The target is a bacterial ABM domain-containing protein: MQHVLIIHEVEDYQIWKKVFDRATDIRKKAGEISYQVLKYENEPNKIVHFSVWTSITDAKAFFESPELVKIRKEAGVKAPEFIYLEELESGVL

The starting antibody Fv, numbered sequentially along each chain, was: VH: QVQLVQSGAEVKKPGASVKVSCKAFGYNFTNYDMHWVRQAPGQGLEWVGWIFIRNGVTNYAQKFQGRVTMTRDTSISTAYMELSRLRSDDTAVYYCARADFLTSVMDIWGQGTMVTVSS VL: DIQMTQSPSSVSASVGDRVTIACRASESTLGFLNWYQQRPGKAPQLLIYADTTLQSGVPSRFSGSGSGTDFTLTINSLQPEDFATYYCQQSFTTPTTFGGGTKLEIK

Structure prediction before any mutation:
């Protein structure tokens, strides 16, 4: 399973979340299987999008596309960091 | 030259199904969405749904959920829309349209397929 | 769903006139407002995408303006081939939705 970790600060969580939710179908189309939206415990606008994808290549093409750069700016995203990961193990304790 | 060629007109009775084909020419079929848009006589455009050709992921307008199936056969560059349990208000011209997978801008349209549903 | 409202529903004009067509979205289209032309008996054709960008091959007498929720298609110096029905479409949010159309008729 291939994962994408995105760490970014957003100007306003509610504005960002509306855009994020409106993009659900295009993320699914591009290969996103599942996701978590997380925040830093003490930084309410530092938001983490951790997701499972069918392919790292497809995820990279999606998130780094010019259209997504424009969408992130309109959503108020600051200094996004994209970390592309391959799962070594998962489990339930 | 980029074009979409659709199957011919269909006449159906209520309760039947119809399957419209849309064959793509002159571009990389797997890089785009295919949208289906219908137009009842004298009426505006109504979105039915899309299929992303590369992976077969679909999204249907809620009005058609449970009655429409969109598929593709990449070996012959052809997309399909099947609409079941037809009723008279399904009478329309059905268009396929190629669209950018991210923006859903529909830049190439098929010629349309008239589907008439009458008793 | 995002509702798209066009006005007027029809307009009569003469060759050489300037015509404007309005489109309003119930929510921001986030830069994904498109315009299509449909001539009688023909499939729609893309005119403008991304709010204001003219599709390749479309004459410069067509222009799009506006942002967010309020948009205008302008045709400067109307030509005989411009008599058609025009549709706006928002294409970011599924379901993608069209305006009701504006029929442009020759006076």
């Amino acid at each position: 399973m291939q994962h994408v970790l995105i760490i970014h600060e957003v100007e306003d969580y509610q504005i960002w979340k509306k855009v994020f939710d409106r993009a659900t179908d295009i993320r699914k189309k591009a290969g996103e299987i599942s996701y978590q939206v997380l925040k830093y415990e003490n930084e309410p606008n530092k938001i983490v999008h951790f997701s499972v994808w069918t392919s790292i290549t497809d995820a990279k093409a999606f998130f780094e596309s010019p259209e997504l750069v424009k969408i992130r700016k309109e959503a108020g995203v600051k200094a996004p960091e994209f970390i592309y990961l391959e799962e070594l193990e998962s489990g339930v304790l | 030259q980029v074009q979409l060629v659709q199957s011919g007109a269909e006449v159906k009775k209520p309760g039947a199904s119809v399957k419209v084909s849309c064959k793509a020419f002159g571009y990389n079929f797997t890089n785009y969405d295919m949208h289906w848009v219908r137009q009842a006589p004298g009426q505006g455009l109504e979105w039915v749904g899309w299929i992303f050709i590369r992976n077969g992921v679909t999204n249907y307008a809620q009005k058609f959920q449970g009655r429409v199936t969109m598929t593709r056969d990449t070996s012959i560059s052809t997309a399909y829309m099947e609409l079941s349990r037809l009723r008279s208000d399904d009478t329309a011209v059905y268009y396929c349209a190629r669209a950018d997978f991210l923006t859903s801008v529909m830049d190439i349209w098929g010629q349309g397929t008239m589907v008439t549903v009458s008793s | 769903d995002i509702q798209m409202t066009q006005s007027p529903s029809s307009v009569s004009a003469s060759v050489g006139d300037r015509v404007t067509i309005a489109c309003r979205a119930s929510e921001s289209t986030l830069g994904f407002l498109n315009w299509y032309q449909q001539r009688p008996g023909k499939a729609p054709q893309l005119l403008i995408y991304a709010d204001t960008t003219l599709q390749s091959g479309v004459p410069s007498r067509f222009s799009g303006s506006g942002s967010g929720t309020d948009f205008t298609l302008t045709i400067n110096s109307l030509q005989p081939e411009d008599f058609a029905t025009y549709y706006c479409q928002q294409s970011f949010t599924t379901p993608t939705t069209f305006g009701g159309g504006t029929k442009l008729e020759i006076k």

All structures and binding effects described here were computed, not measured.

## Round 1: VL L30G + T93I + T94S

VL L30 lay against target V19 and R22, VL T93 hydrogen-bonded to that arginine, and VL T94 touched target D25. Predicted binding was greatly reduced. The variant could not be placed reliably on the target. Glycine may have cost both packing and loop rigidity, but no swap was tested alone.

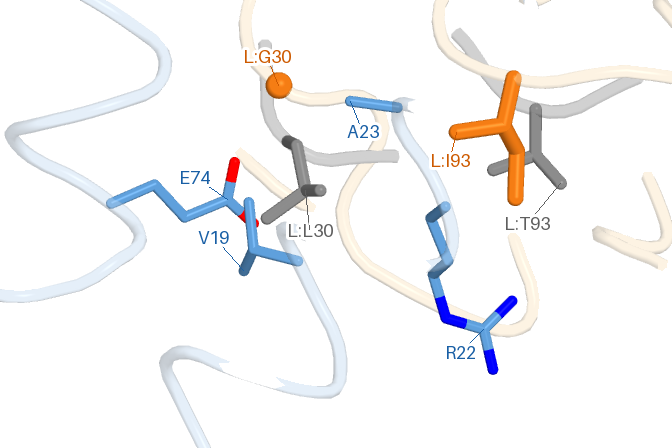
VL L30G and T93I near target V19, R22, A23 and E74, with old side chains gray, new ones orange and target residues blue. Only one of the repeated predictions is pictured each time, with dashes for its possible hydrogen bonds; only those that persist from model to model count as bonds in the text.

## Round 2: VH N59K + VL T93W

In the parent, VH N59 hydrogen-bonded to target D25, and VL T93 to target R22. Predicted binding was essentially unchanged. The lysine formed a salt bridge with target D25, and the tryptophan covered target V19 and R22. Hydrogen bonds from the VH F101 and VL S28 backbones disappeared, perhaps offsetting these additions. Neither swap was kept.

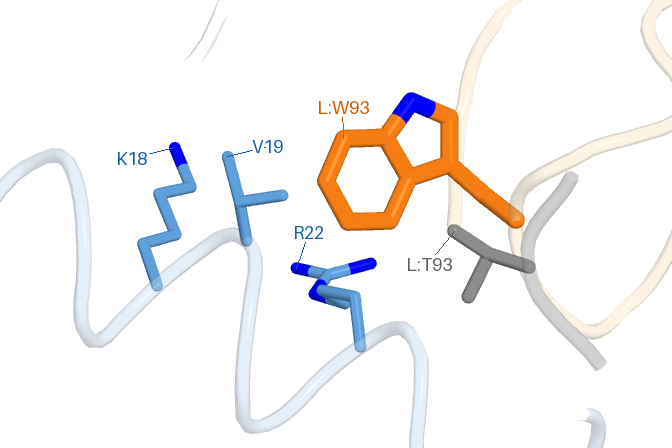
VL T93W beside target K18, V19 and R22.

## Round 3: VH V105T + VL L30G

VH V105 had no lasting target contact, whereas VL L30 rested on target V19 and R22. The result was a large predicted loss, with no dependable binding mode. Sharing VL L30G with round 1 made the glycine the likelier cause, although an indirect effect of the threonine remained possible.

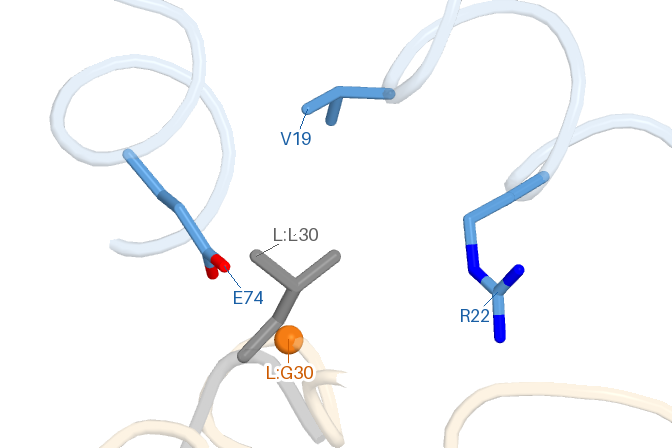
VL L30G with target V19, R22 and E74.

## Round 4: VH N59R + VL T93D

These swaps replaced the neutral hydrogen-bond partners of target D25 and R22, respectively. Predicted binding improved, and the variant became the parent. Both hydrogen bonds gave way to salt bridges, although VH R59 also sat near the positive target K28. Matching opposite charges at both sites probably helped, given that a bridge to target D25 had brought no net gain in round 2.

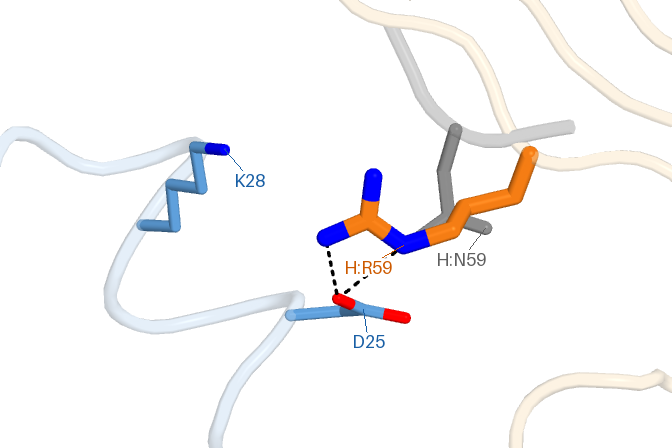
VH N59R next to target D25 and K28.

## Round 5: VH R59G + VH F101H + VL L30Y

VH R59 paired with target D25. VH F101 leaned on target K29 and A30, its backbone hydrogen-bonding to the lysine, and VL L30 touched target V19, R22 and E74. This combination ranked far lower. No trustworthy complex emerged, and removing a salt bridge while altering hydrophobic contacts may have been too disruptive.

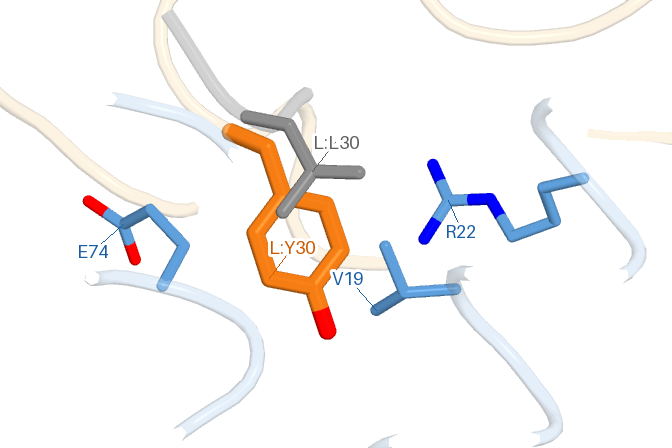
VL L30Y, laid onto the parent's pose, with target V19, R22 and E74.

## Round 6: VL L30I + F92L

VL L30 contacted target V19, R22 and E74, while VL F92 spanned target R22, A23 and I71. Predicted binding was reduced. The isoleucine no longer reached target R22, and the new leucine touched only that residue. Both swaps preserved hydrophobicity, so shape and reach seemed to matter here.

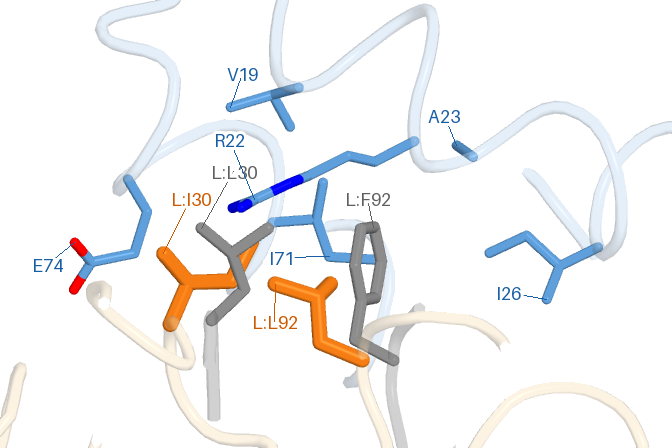
VL L30I and F92L among target V19, R22, A23, I26, I71 and E74.

## Round 7: VH D33Q + VL L30Q

VH D33 held a salt bridge with target K29, and VL L30 sat against target V19, R22 and E74. Predicted binding was sharply reduced, and the variant's placement was uncertain. Glutamine lacks both aspartate's charge and leucine's nonpolar tip, so either swap could have been responsible.

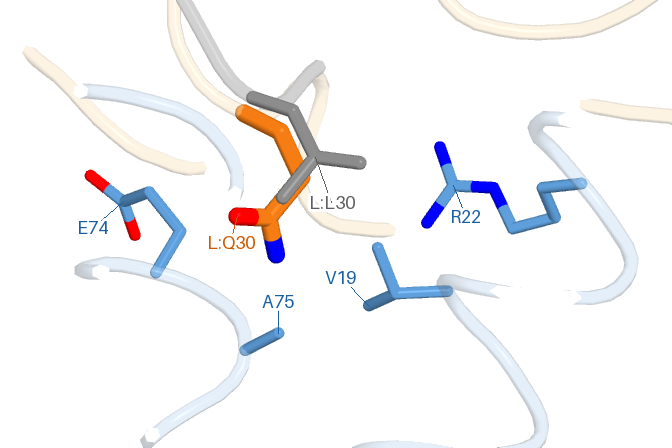
VL L30Q, superposed on the parent's pose, with target V19, R22, E74 and A75.

## Round 8: VH F52Y + VH R59N + VL D93I

VH F52 rested on target K29, while VH R59 and VL D93 formed salt bridges with target D25 and R22. The variant ranked much lower than the parent. The tyrosine and asparagine only grazed their partners, and the isoleucine touched target R22 without balancing its charge. Losing these bridges was a plausible cause, even though VL E27 moved its own from target K18 to R22.

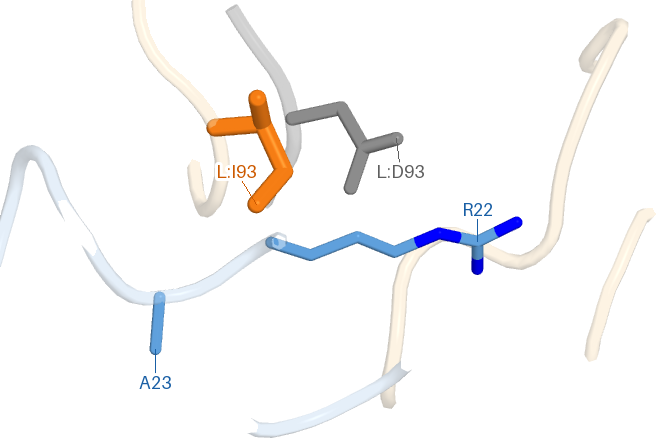
VL D93I beside target R22 and A23.

## Round 9: VH F52Y + VH L102W + VL D93I

VH F52 touched target K29, VH L102 met target I26 and F62, and VL D93 paired with target R22. The swaps gave a predicted gain and were all carried forward.

The Fv shifted. VH W102 spread across target I26, F62, S65, E67 and I71, and its backbone hydrogen-bonded to target R22. VH Y52 stayed on target K29, and VL I93 met target D21. New hydrogen bonds linked VH W50 to target D25 and VH N55 to the target K29 backbone. The broad indole probably filled this partly hydrophobic surface better, but round 8 also differed at VH 59, so the comparison did not isolate it.

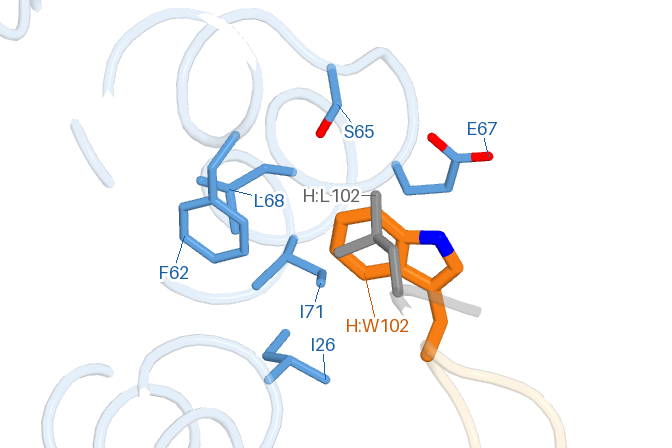
VH L102W with target I26, F62, S65, E67, L68 and I71.

## Round 10: VH S104L + VL T96Y

Neither original residue touched the target consistently. Predicted binding improved, and both swaps joined the parent. VL Y96 was long enough to hydrogen-bond to target D25, while VH L104 only brushed target R22 and K29. VH R59 settled against target D25 and K28, and the VH T103 backbone bonded to target R22. The larger side chains may have steadied the surrounding loops, though their contributions could not be separated.

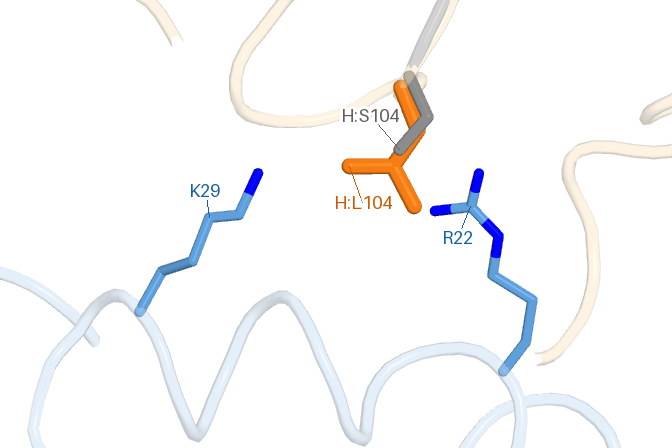
VH S104L near target R22 and K29.

## Round 11: VH W102F + VL F32Y

VH W102 covered target I26, F62, S65, E67, L68 and I71, and VL F32 lay against target R22. The variant ranked about level, so the parent stayed. The phenylalanine lost target S65 and I71 but kept the rest, including its backbone bond to target R22, which VL Y32 also touched. VH F101 gained target F62, perhaps helping a smaller ring suffice.

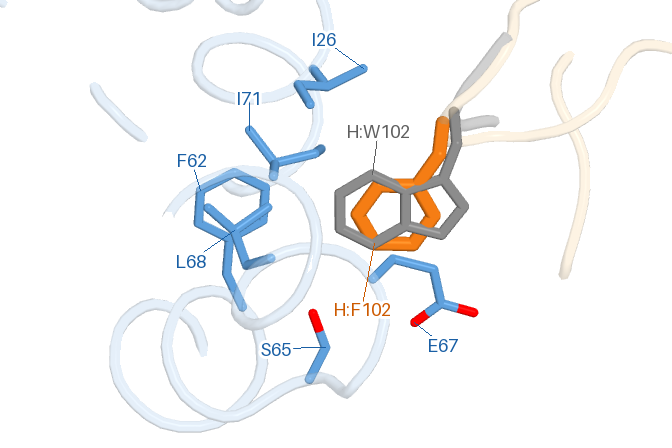
VH W102F against target I26, F62, S65, E67, L68 and I71.

## Round 12: VH V57Q + W102L

VH V57 touched target K28, and VH W102 occupied the patch around target I26 and F62. A large predicted loss followed. In a shifted pose, the leucine reached only target F62 and E67, and the backbone bond to target R22 was gone. The glutamine hydrogen-bonded to target D25, while VH W50 and N55 lost their hydrogen bonds. Leucine was probably too small to hold the parent's arrangement, though the glutamine may also have disturbed it.

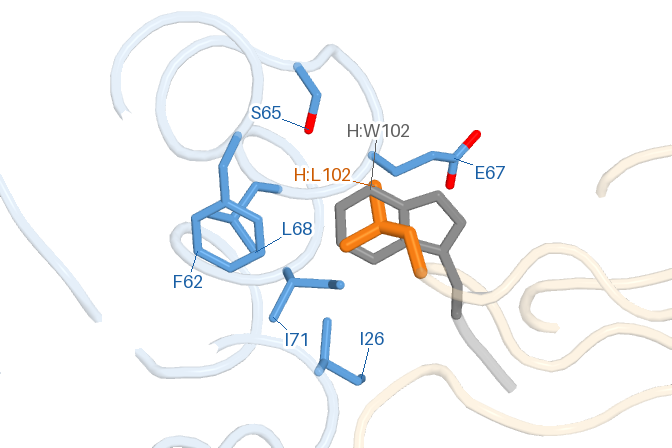
VH W102L facing target I26, F62, S65, E67, L68 and I71.

## Round 13: VH W102F + L104H

VH W102 filled the same patch, while VH L104 skimmed target R22 and K29. This pair ranked lower. The histidine hydrogen-bonded to target K29, but the phenylalanine's packing shrank to target I26 and E67. Since phenylalanine had been tolerated in round 11, suspicion fell on the more polar histidine or on the combination.

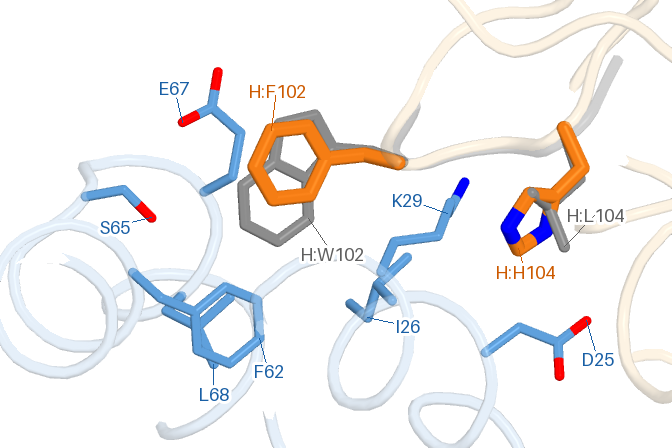
VH W102F and L104H with target D25, I26, K29, F62, S65, E67 and L68.

## Round 14: VH R59N + VL S91W + VL F92T

VH R59 bridged to target D25 and leaned on target K28. The VL S91 backbone and VL F92 ring both engaged target R22. Predicted binding was strongly reduced. The asparagine kept only a hydrogen bond to target D25. Both new VL residues scarcely reached target R22, which also lost its bonds to the VH W102 and T103 backbones. A looser hold on both charged residues likely contributed.

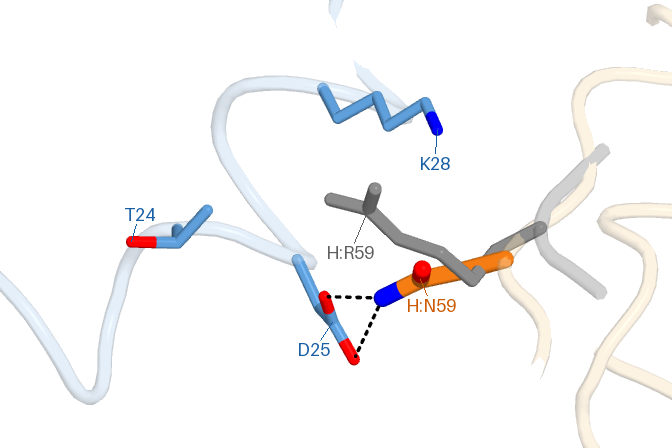
VH R59N near target T24, D25 and K28.

## Round 15: VH N55Q + V57Y

VH N55 hydrogen-bonded to the target K29 backbone, and VH V57 rested on target K28. The predicted loss was large. The tyrosine still touched target K28, but the glutamine lost the backbone bond, and VH W50 lost its bond to target D25 and its contact with target K28. Larger side chains may have fitted poorly in this part of CDR-H2.

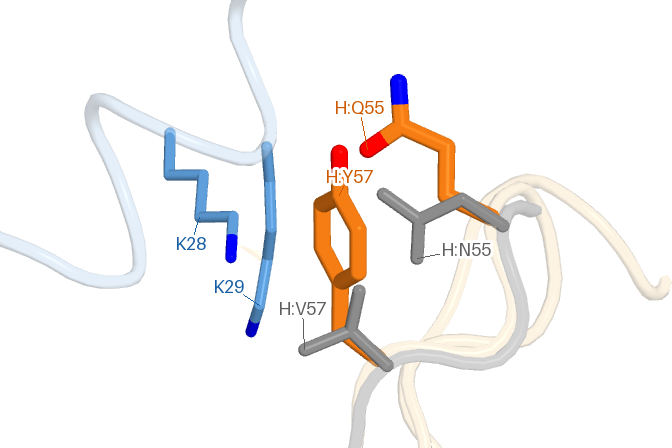
VH V57Y and N55Q with target K28 and K29, the parent laid onto the new pose.

## Round 16: VH D33E + N55Q

VH D33 paired with the charge of target K29, and VH N55 bonded to its backbone. Lengthening each by a methylene left the variant ranked far lower. The glutamate preserved the salt bridge, whereas the glutamine only grazed target K29 and D58. Together with round 15, this suggested that the backbone bond depended on asparagine's length, although VH N55Q was never tested alone.

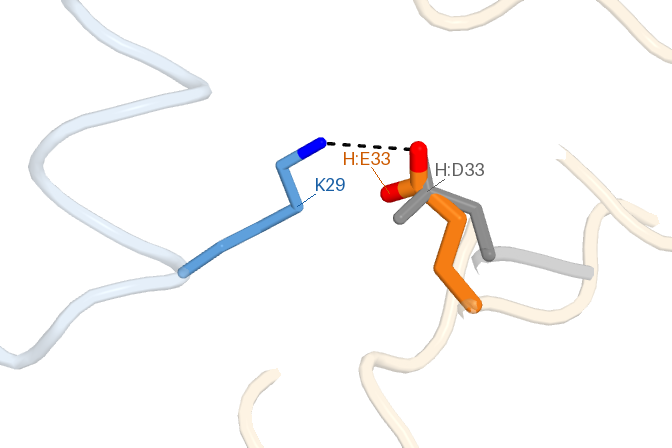
VH D33E beside target K29.

## What the predictions favored

The best design came from round 10 and ranked far higher than the start. It carried VH F52Y + N59R + L102W + S104L and VL T93I + T96Y.

Its sequence was: VH: QVQLVQSGAEVKKPGASVKVSCKAFGYNFTNYDMHWVRQAPGQGLEWVGWIYIRNGVTRYAQKFQGRVTMTRDTSISTAYMELSRLRSDDTAVYYCARADFWTLVMDIWGQGTMVTVSS VL: DIQMTQSPSSVSASVGDRVTIACRASESTLGFLNWYQQRPGKAPQLLIYADTTLQSGVPSRFSGSGSGTDFTLTINSLQPEDFATYYCQQSFITPYTFGGGTKLEIK

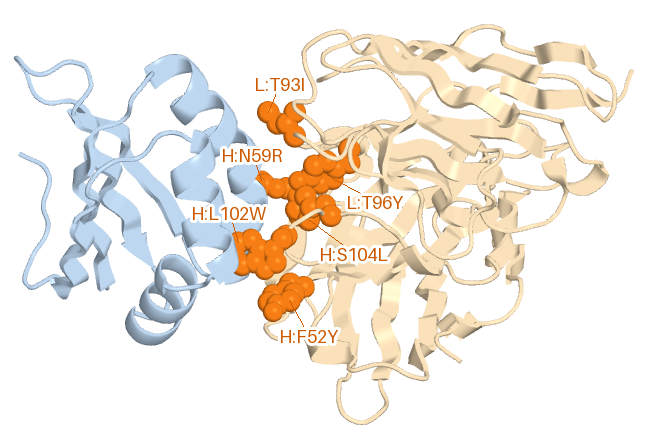
The final complex, with the target pale blue, the binder pale orange and side chains that differ from the start as orange spheres.

The predictions favored an aromatic residue at VH 102, tryptophan or possibly phenylalanine, over target I26, F62 and the helix bearing E67 and L68. Target D25 was best served by arginine at VH 59, with hydrogen bonds from VH W50 and VL Y96. Around target K29, they favored an acid at VH 33, rings at VH 50, 52 and 101, and the short amide of VH N55. Target R22 was held by VL F32 and F92 and by the backbones of both CDR3 loops, an arrangement that needed no acid at VL 93.

The changes to avoid, all inferred from combined swaps, were replacing VL L30, shrinking VL F92, removing the charge at VH 33 or 59, enlarging VH 55 or 57, placing histidine at VH 104, and returning VH 102 to leucine.